The starting design was an 88-residue minibinder that laid its second and third helices against a phage gp6-like head-tail connector protein.

Target sequence: MTLEELKLAMRIDHNFDDGFIQRLKDTAEDYIKDAVTLSPNRDAFFQNNPKFDTAVMFLVGAWYEQRVSSMDKALQEIPFGVTNFIQQFRGAYTDGI

Starting design: SDEPATPEEIDAVADEFRGRFRRLRDEFLSGDGDKAEERELLDFGEEQLEYFVDAARAGEISLSQLRRLLRLFYRIVRVILRMIRARR

Binder helix 2 ran from target Lys51 past Phe85 to the loop bearing Phe80. Helix 3 covered target Thr54, Met57 and Phe58 and reached Ala9 and Arg11. All structures and binding outcomes described here are computational predictions, and none was measured.

## Mutant 1: Y51W, R75Y

Y51W with R75Y gave a large predicted loss against the starting design, the current lead. Binder Trp51 kept target Phe80 and Asn84 and added Gly81. Binder Tyr75 avoided the like charge beside target Arg11 but gave up a salt bridge to Glu65 and a hydrogen bond to the Ala9 backbone, possibly a poor exchange.

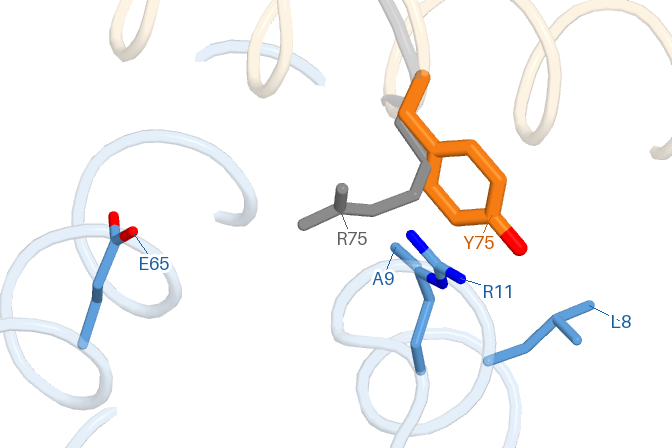
R75Y, with the old side chain gray, the new one orange, and target Leu8, Ala9, Arg11 and Glu65 blue. Only one of the repeated predictions is pictured each time, with dashes for its possible hydrogen bonds; the text goes by what most predictions agree on, which may be fewer bonds.

## Mutant 2: E40Y, E60R

Combining E40Y and E60R produced a large predicted loss. Binder Tyr40 replaced the salt bridge to target Lys51 with a hydrogen bond, while binder Arg60 still touched target Phe80. Losing the charge pair may have contributed.

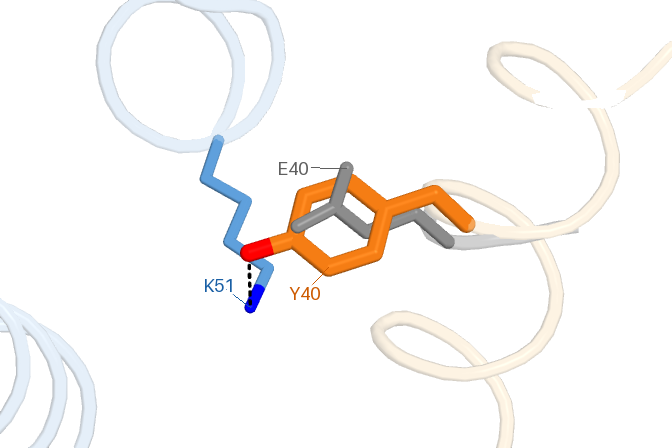
E40Y beside target Lys51.

## Mutant 3: Y51L, I76F

For Y51L with I76F, the predicted loss was large. Binder Leu51 no longer reached target Phe80. Binder Phe76 left target Thr54 and spread to Ala9, Met10 and Gly61, suggesting that the ring could not sit where isoleucine had.

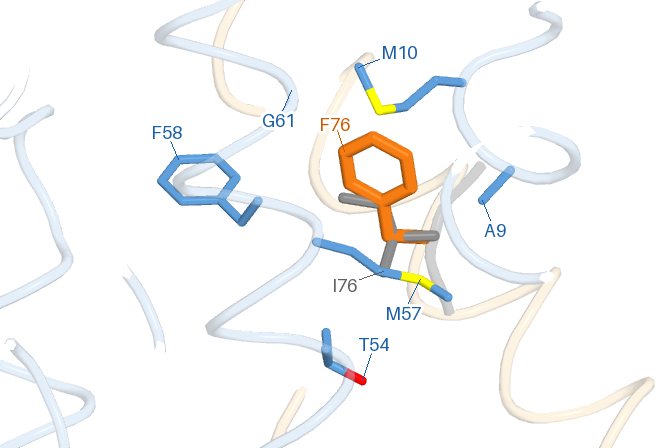
I76F among target Ala9, Met10, Thr54, Met57, Phe58 and Gly61.

## Mutant 4: E47D, I76L

E47D and I76L brought a large predicted loss. Either acid at binder position 47 only grazed target Gln88. Binder Leu76 kept target Met57 and Phe58 but lost Thr54, and neighbouring binder Leu72 and Phe73 also shed contacts. Moving the side-chain branch may have unsettled helix 3.

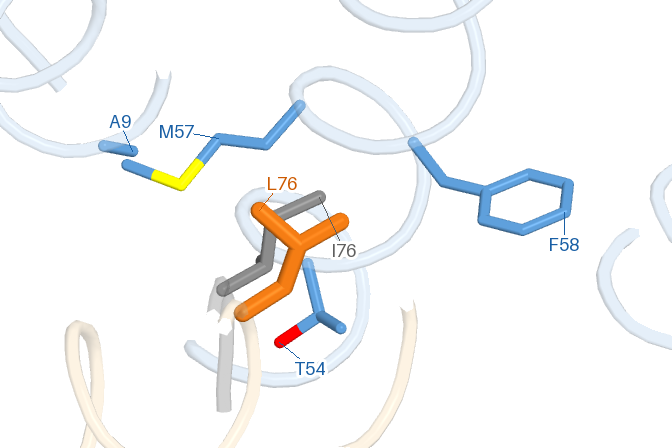
I76L near target Ala9, Thr54, Met57 and Phe58.

## Mutant 5: F44Y, A55Y

F44Y paired with A55Y led to a large predicted loss. Binder Tyr44 gained a hydrogen bond to target Gln88 but left Thr54. Binder Tyr55 met target Phe80 while binder Tyr51 and Phe52 lost it, perhaps crowded out by the new ring.

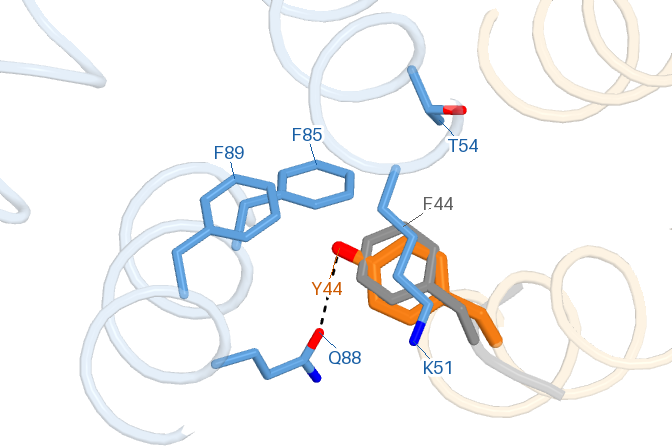
F44Y with target Lys51, Thr54, Phe85, Gln88 and Phe89.

## Mutant 6: Y51F, L72Y

With Y51F and L72Y, a large loss was predicted. Binder Phe51 retained target Phe80 and Asn84. Binder Tyr72 hydrogen-bonded to the target Met57 backbone but lost Ala62; the close fit over target Gly61 may leave little room for a ring.

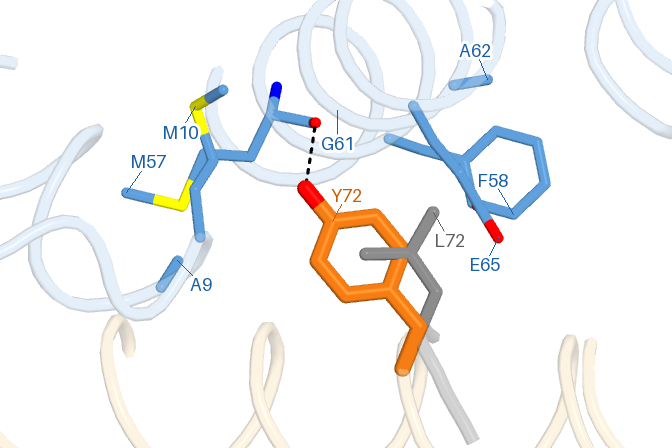
L72Y facing target Met57, Phe58, Gly61 and Ala62.

## Mutant 7: F52A, I61Y

F52A plus I61Y resulted in a large predicted loss. Binder Ala52 kept target Phe80 but lost Phe58 and Gly81. A new hydrogen bond from binder Tyr61 to the target Phe80 backbone apparently could not replace that aromatic packing.

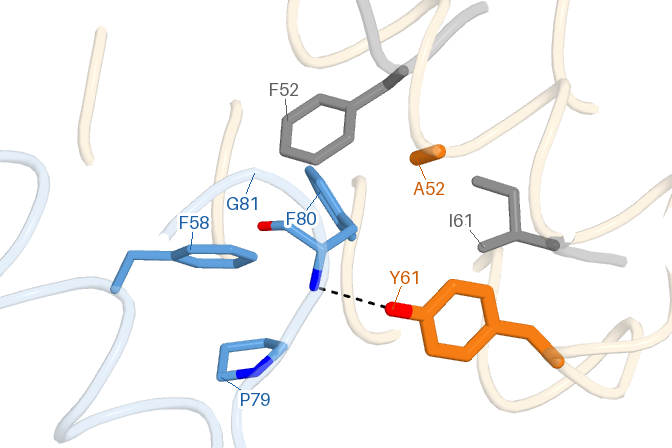
F52A and I61Y around target Phe58, Pro79, Phe80 and Gly81.

## Mutant 8: E40D, A55R

E40D with A55R gave a predicted loss. The shorter binder Asp40 kept the salt bridge to target Lys51 without packing against it. Binder Arg55 still touched target Phe80, where a long, charged side chain may fit less well than alanine.

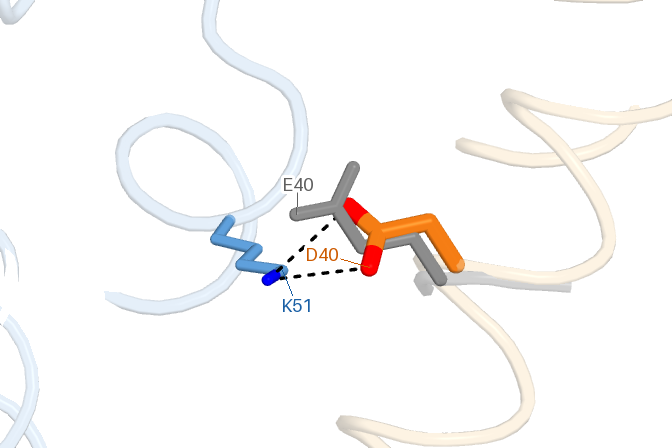
E40D next to target Lys51.

## Mutant 9: E40F, I61L

E40F and I61L incurred a large predicted loss. Binder Leu61 stayed on target Phe80. Binder Phe40 lay against target Lys51 but could not pair with its charge, and binder Leu41 and Ile80 left target Pro50, suggesting that this end of the interface had loosened.

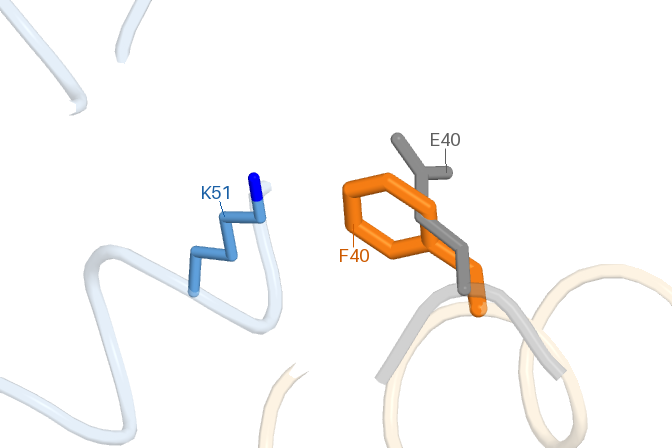
E40F alongside target Lys51.

## Mutant 10: Q48N, I80V

Q48N with I80V yielded a predicted gain, and this mutant became the current lead. Binder Asn48 kept the hydrogen bond to target Asn84 and the packing on Phe85, and added a hydrogen bond to Gln88. Binder Val80 held target Pro50 and Met57 but released Asp53. The shorter amide may have been better placed, although neither mutation was tried alone.

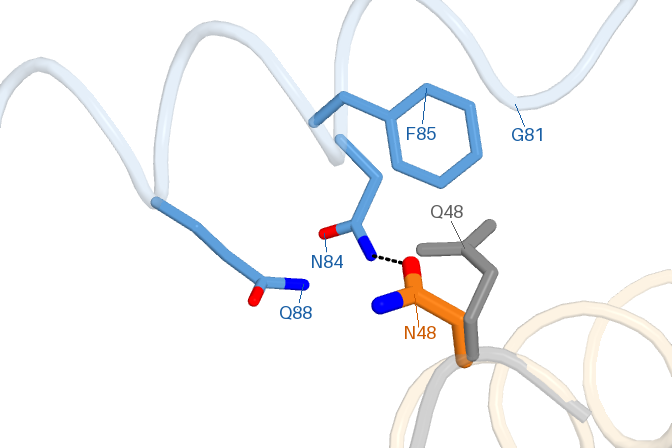
Q48N among target Gly81, Asn84, Phe85 and Gln88.

## Mutant 11: D11E, E40D

Adding D11E and E40D left predicted binding essentially unchanged, and neither was kept. Binder position 11 had no stable target contact. Binder Asp40 formed a salt bridge with target Lys51, against which the lead's glutamate had only packed. This tolerance pointed to A55R as the likelier cause of the loss in mutant 8.

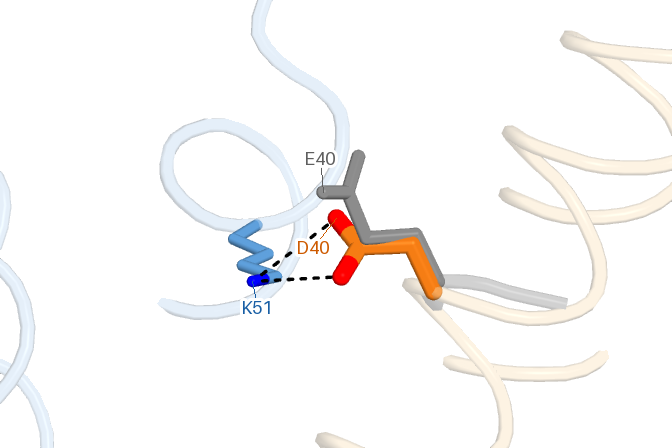
E40D and target Lys51.

## Mutant 12: F52Q, E60I

F52Q and E60I produced a predicted loss. Binder Gln52 hydrogen-bonded to the target Phe80 backbone but lost Phe58 and Gly81, while binder Ile60 packed more fully on target Phe80. As with alanine, the missing ring at position 52 was a plausible cause.

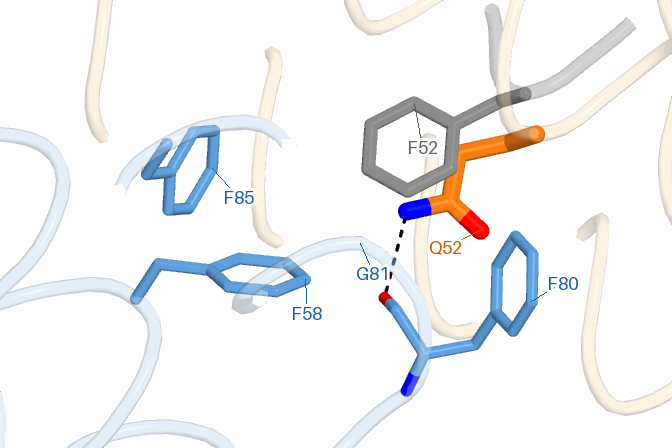
F52Q near target Phe58, Phe80, Gly81 and Phe85.

## Mutant 13: L69A, F73Y

L69A with F73Y was predicted to be about neutral, so the lead stood. Binder Ala69 kept target Phe58 but lost Phe80. Binder Tyr73 preserved the packing on target Thr54, Phe58 and Phe85, suggesting room for a hydroxyl.

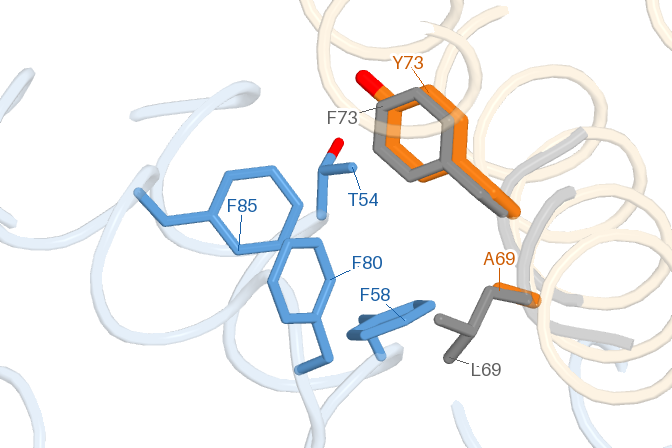
F73Y and L69A with target Thr54, Phe58, Phe80 and Phe85.

## Mutant 14: F73V, I84M

F73V and I84M caused a large predicted loss. Binder Met84 touched target Pro50 as isoleucine had, but binder Val73 reached only target Phe58, losing Thr54 and Phe85. Valine was probably too short to span this largely nonpolar patch.

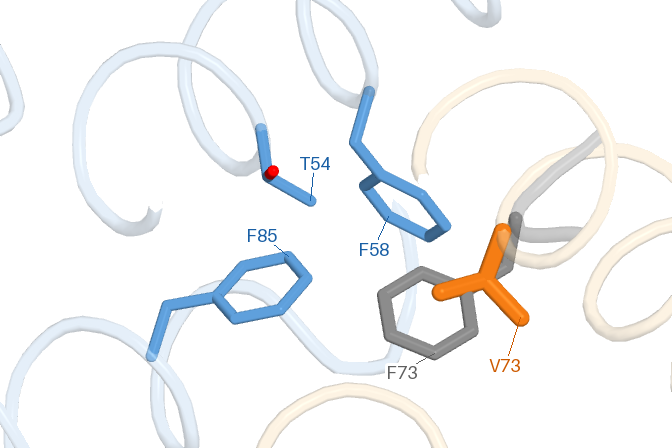
F73V facing target Thr54, Phe58 and Phe85.

## Mutant 15: N48M, I76V

N48M and I76V made no clear predicted difference and were not retained. Binder Met48 traded hydrogen bonds to target Asn84 and Gln88 for packing on Asn84. Binder Val76 kept target Thr54 and Met57 but lost Phe58. New contacts further along binder helix 3 may have compensated.

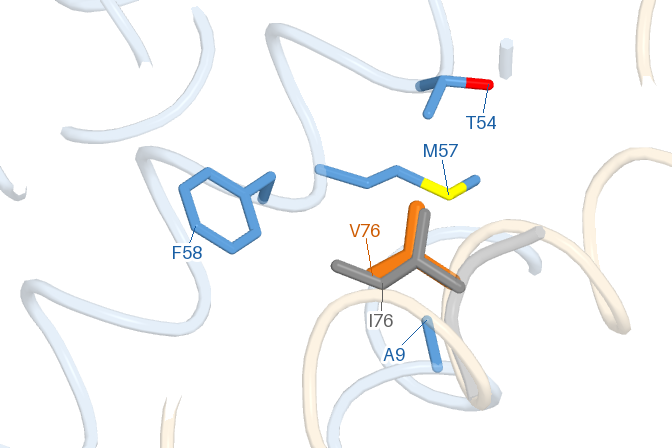
I76V beside target Ala9, Thr54, Met57 and Phe58.

## Mutant 16: D2N, I76A

D2N with I76A gave a predicted gain, and both entered the current lead. Binder position 2 made no lasting target contact. Binder Ala76 kept target Thr54 and Met57 and lost Phe58. Binder Arg68 and Arg71 gained salt bridges to target Glu65, while binder Arg75 lost its hydrogen bond to target Ala9. The small side chain may have let helix 3 settle differently, though its effect was not isolated.

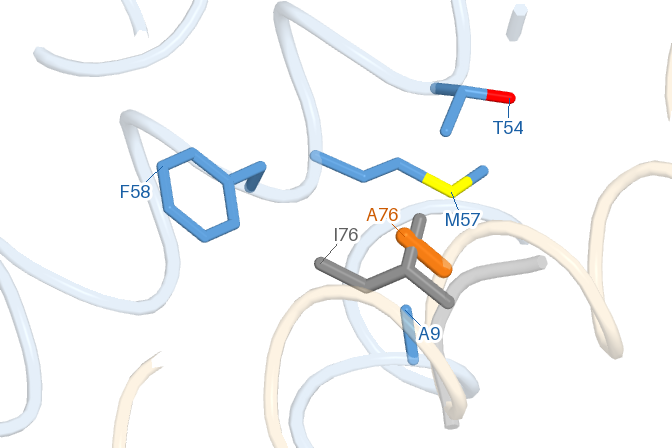
I76A near target Ala9, Thr54, Met57 and Phe58.

## Mutant 17: L69V, R75E

After L69V and R75E, predicted binding stayed about level, and the lead was kept. Binder Val69 remained on target Phe58. Binder Glu75 turned the like-charge pairing with target Arg11 into a salt bridge, but packing on target Phe80 and Glu65 was reduced elsewhere, perhaps cancelling any benefit.

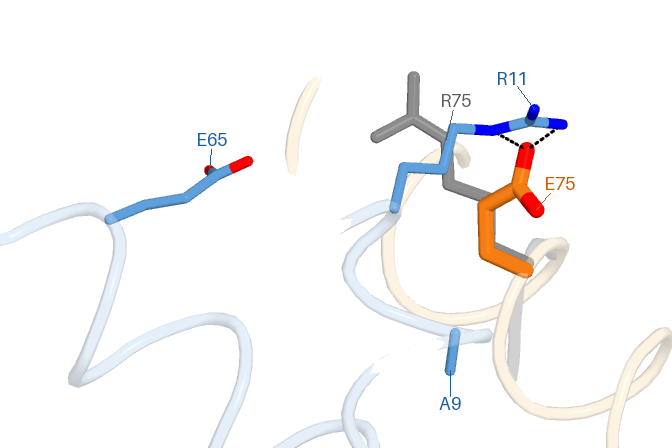
R75E with target Ala9, Arg11 and Glu65.

## Final design

Mutant 16 was the best overall, carrying D2N, Q48N, I76A and I80V. It showed a large predicted gain over the start, and its interface was modelled with confidence.

Final sequence: SNEPATPEEIDAVADEFRGRFRRLRDEFLSGDGDKAEERELLDFGEENLEYFVDAARAGEISLSQLRRLLRLFYRAVRVVLRMIRARR

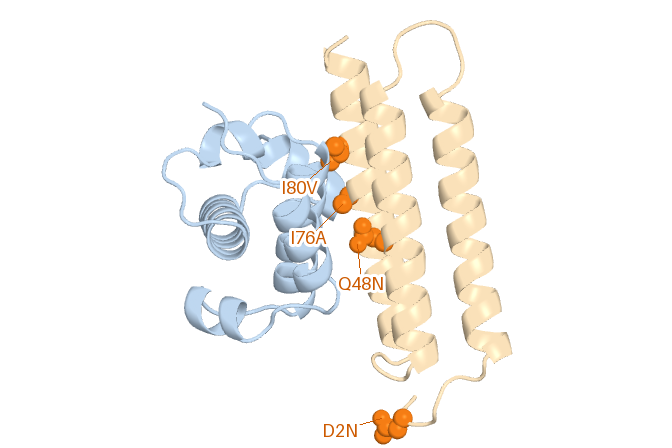
The final complex, with the target pale blue, the binder pale orange and the mutated side chains as orange spheres.

## What the target wants from a binder

The predictions favored an aromatic core: binder Phe44 against target Thr54 and Phe85, binder Phe52 bridging target Phe58 and Phe80, and phenylalanine or tyrosine at binder position 73. Beside it, they favored compact aliphatic residues, with binder Leu72 over target Gly61 and binder Ala76 and Val80 against target Thr54 and Met57.

At the rim, they favored an acid at binder position 40 for target Lys51 and asparagine at position 48 for target Asn84 and Gln88. The best design also placed binder Tyr51 and Ala55 on target Phe80 and paired binder Arg68 and Arg71 with target Glu65, while binder position 75 tolerated either charge.

On the binder, the predictions disfavored removing the rings at 52 or 73, placing leucine or phenylalanine at 76, enlarging Ala55, replacing Phe44 or Tyr51, and introducing aromatics at 40, 72 or 75. Because mutations came in pairs, these assignments remain inferences. New hydrogen bonds repeatedly failed to offset lost packing or a lost salt bridge.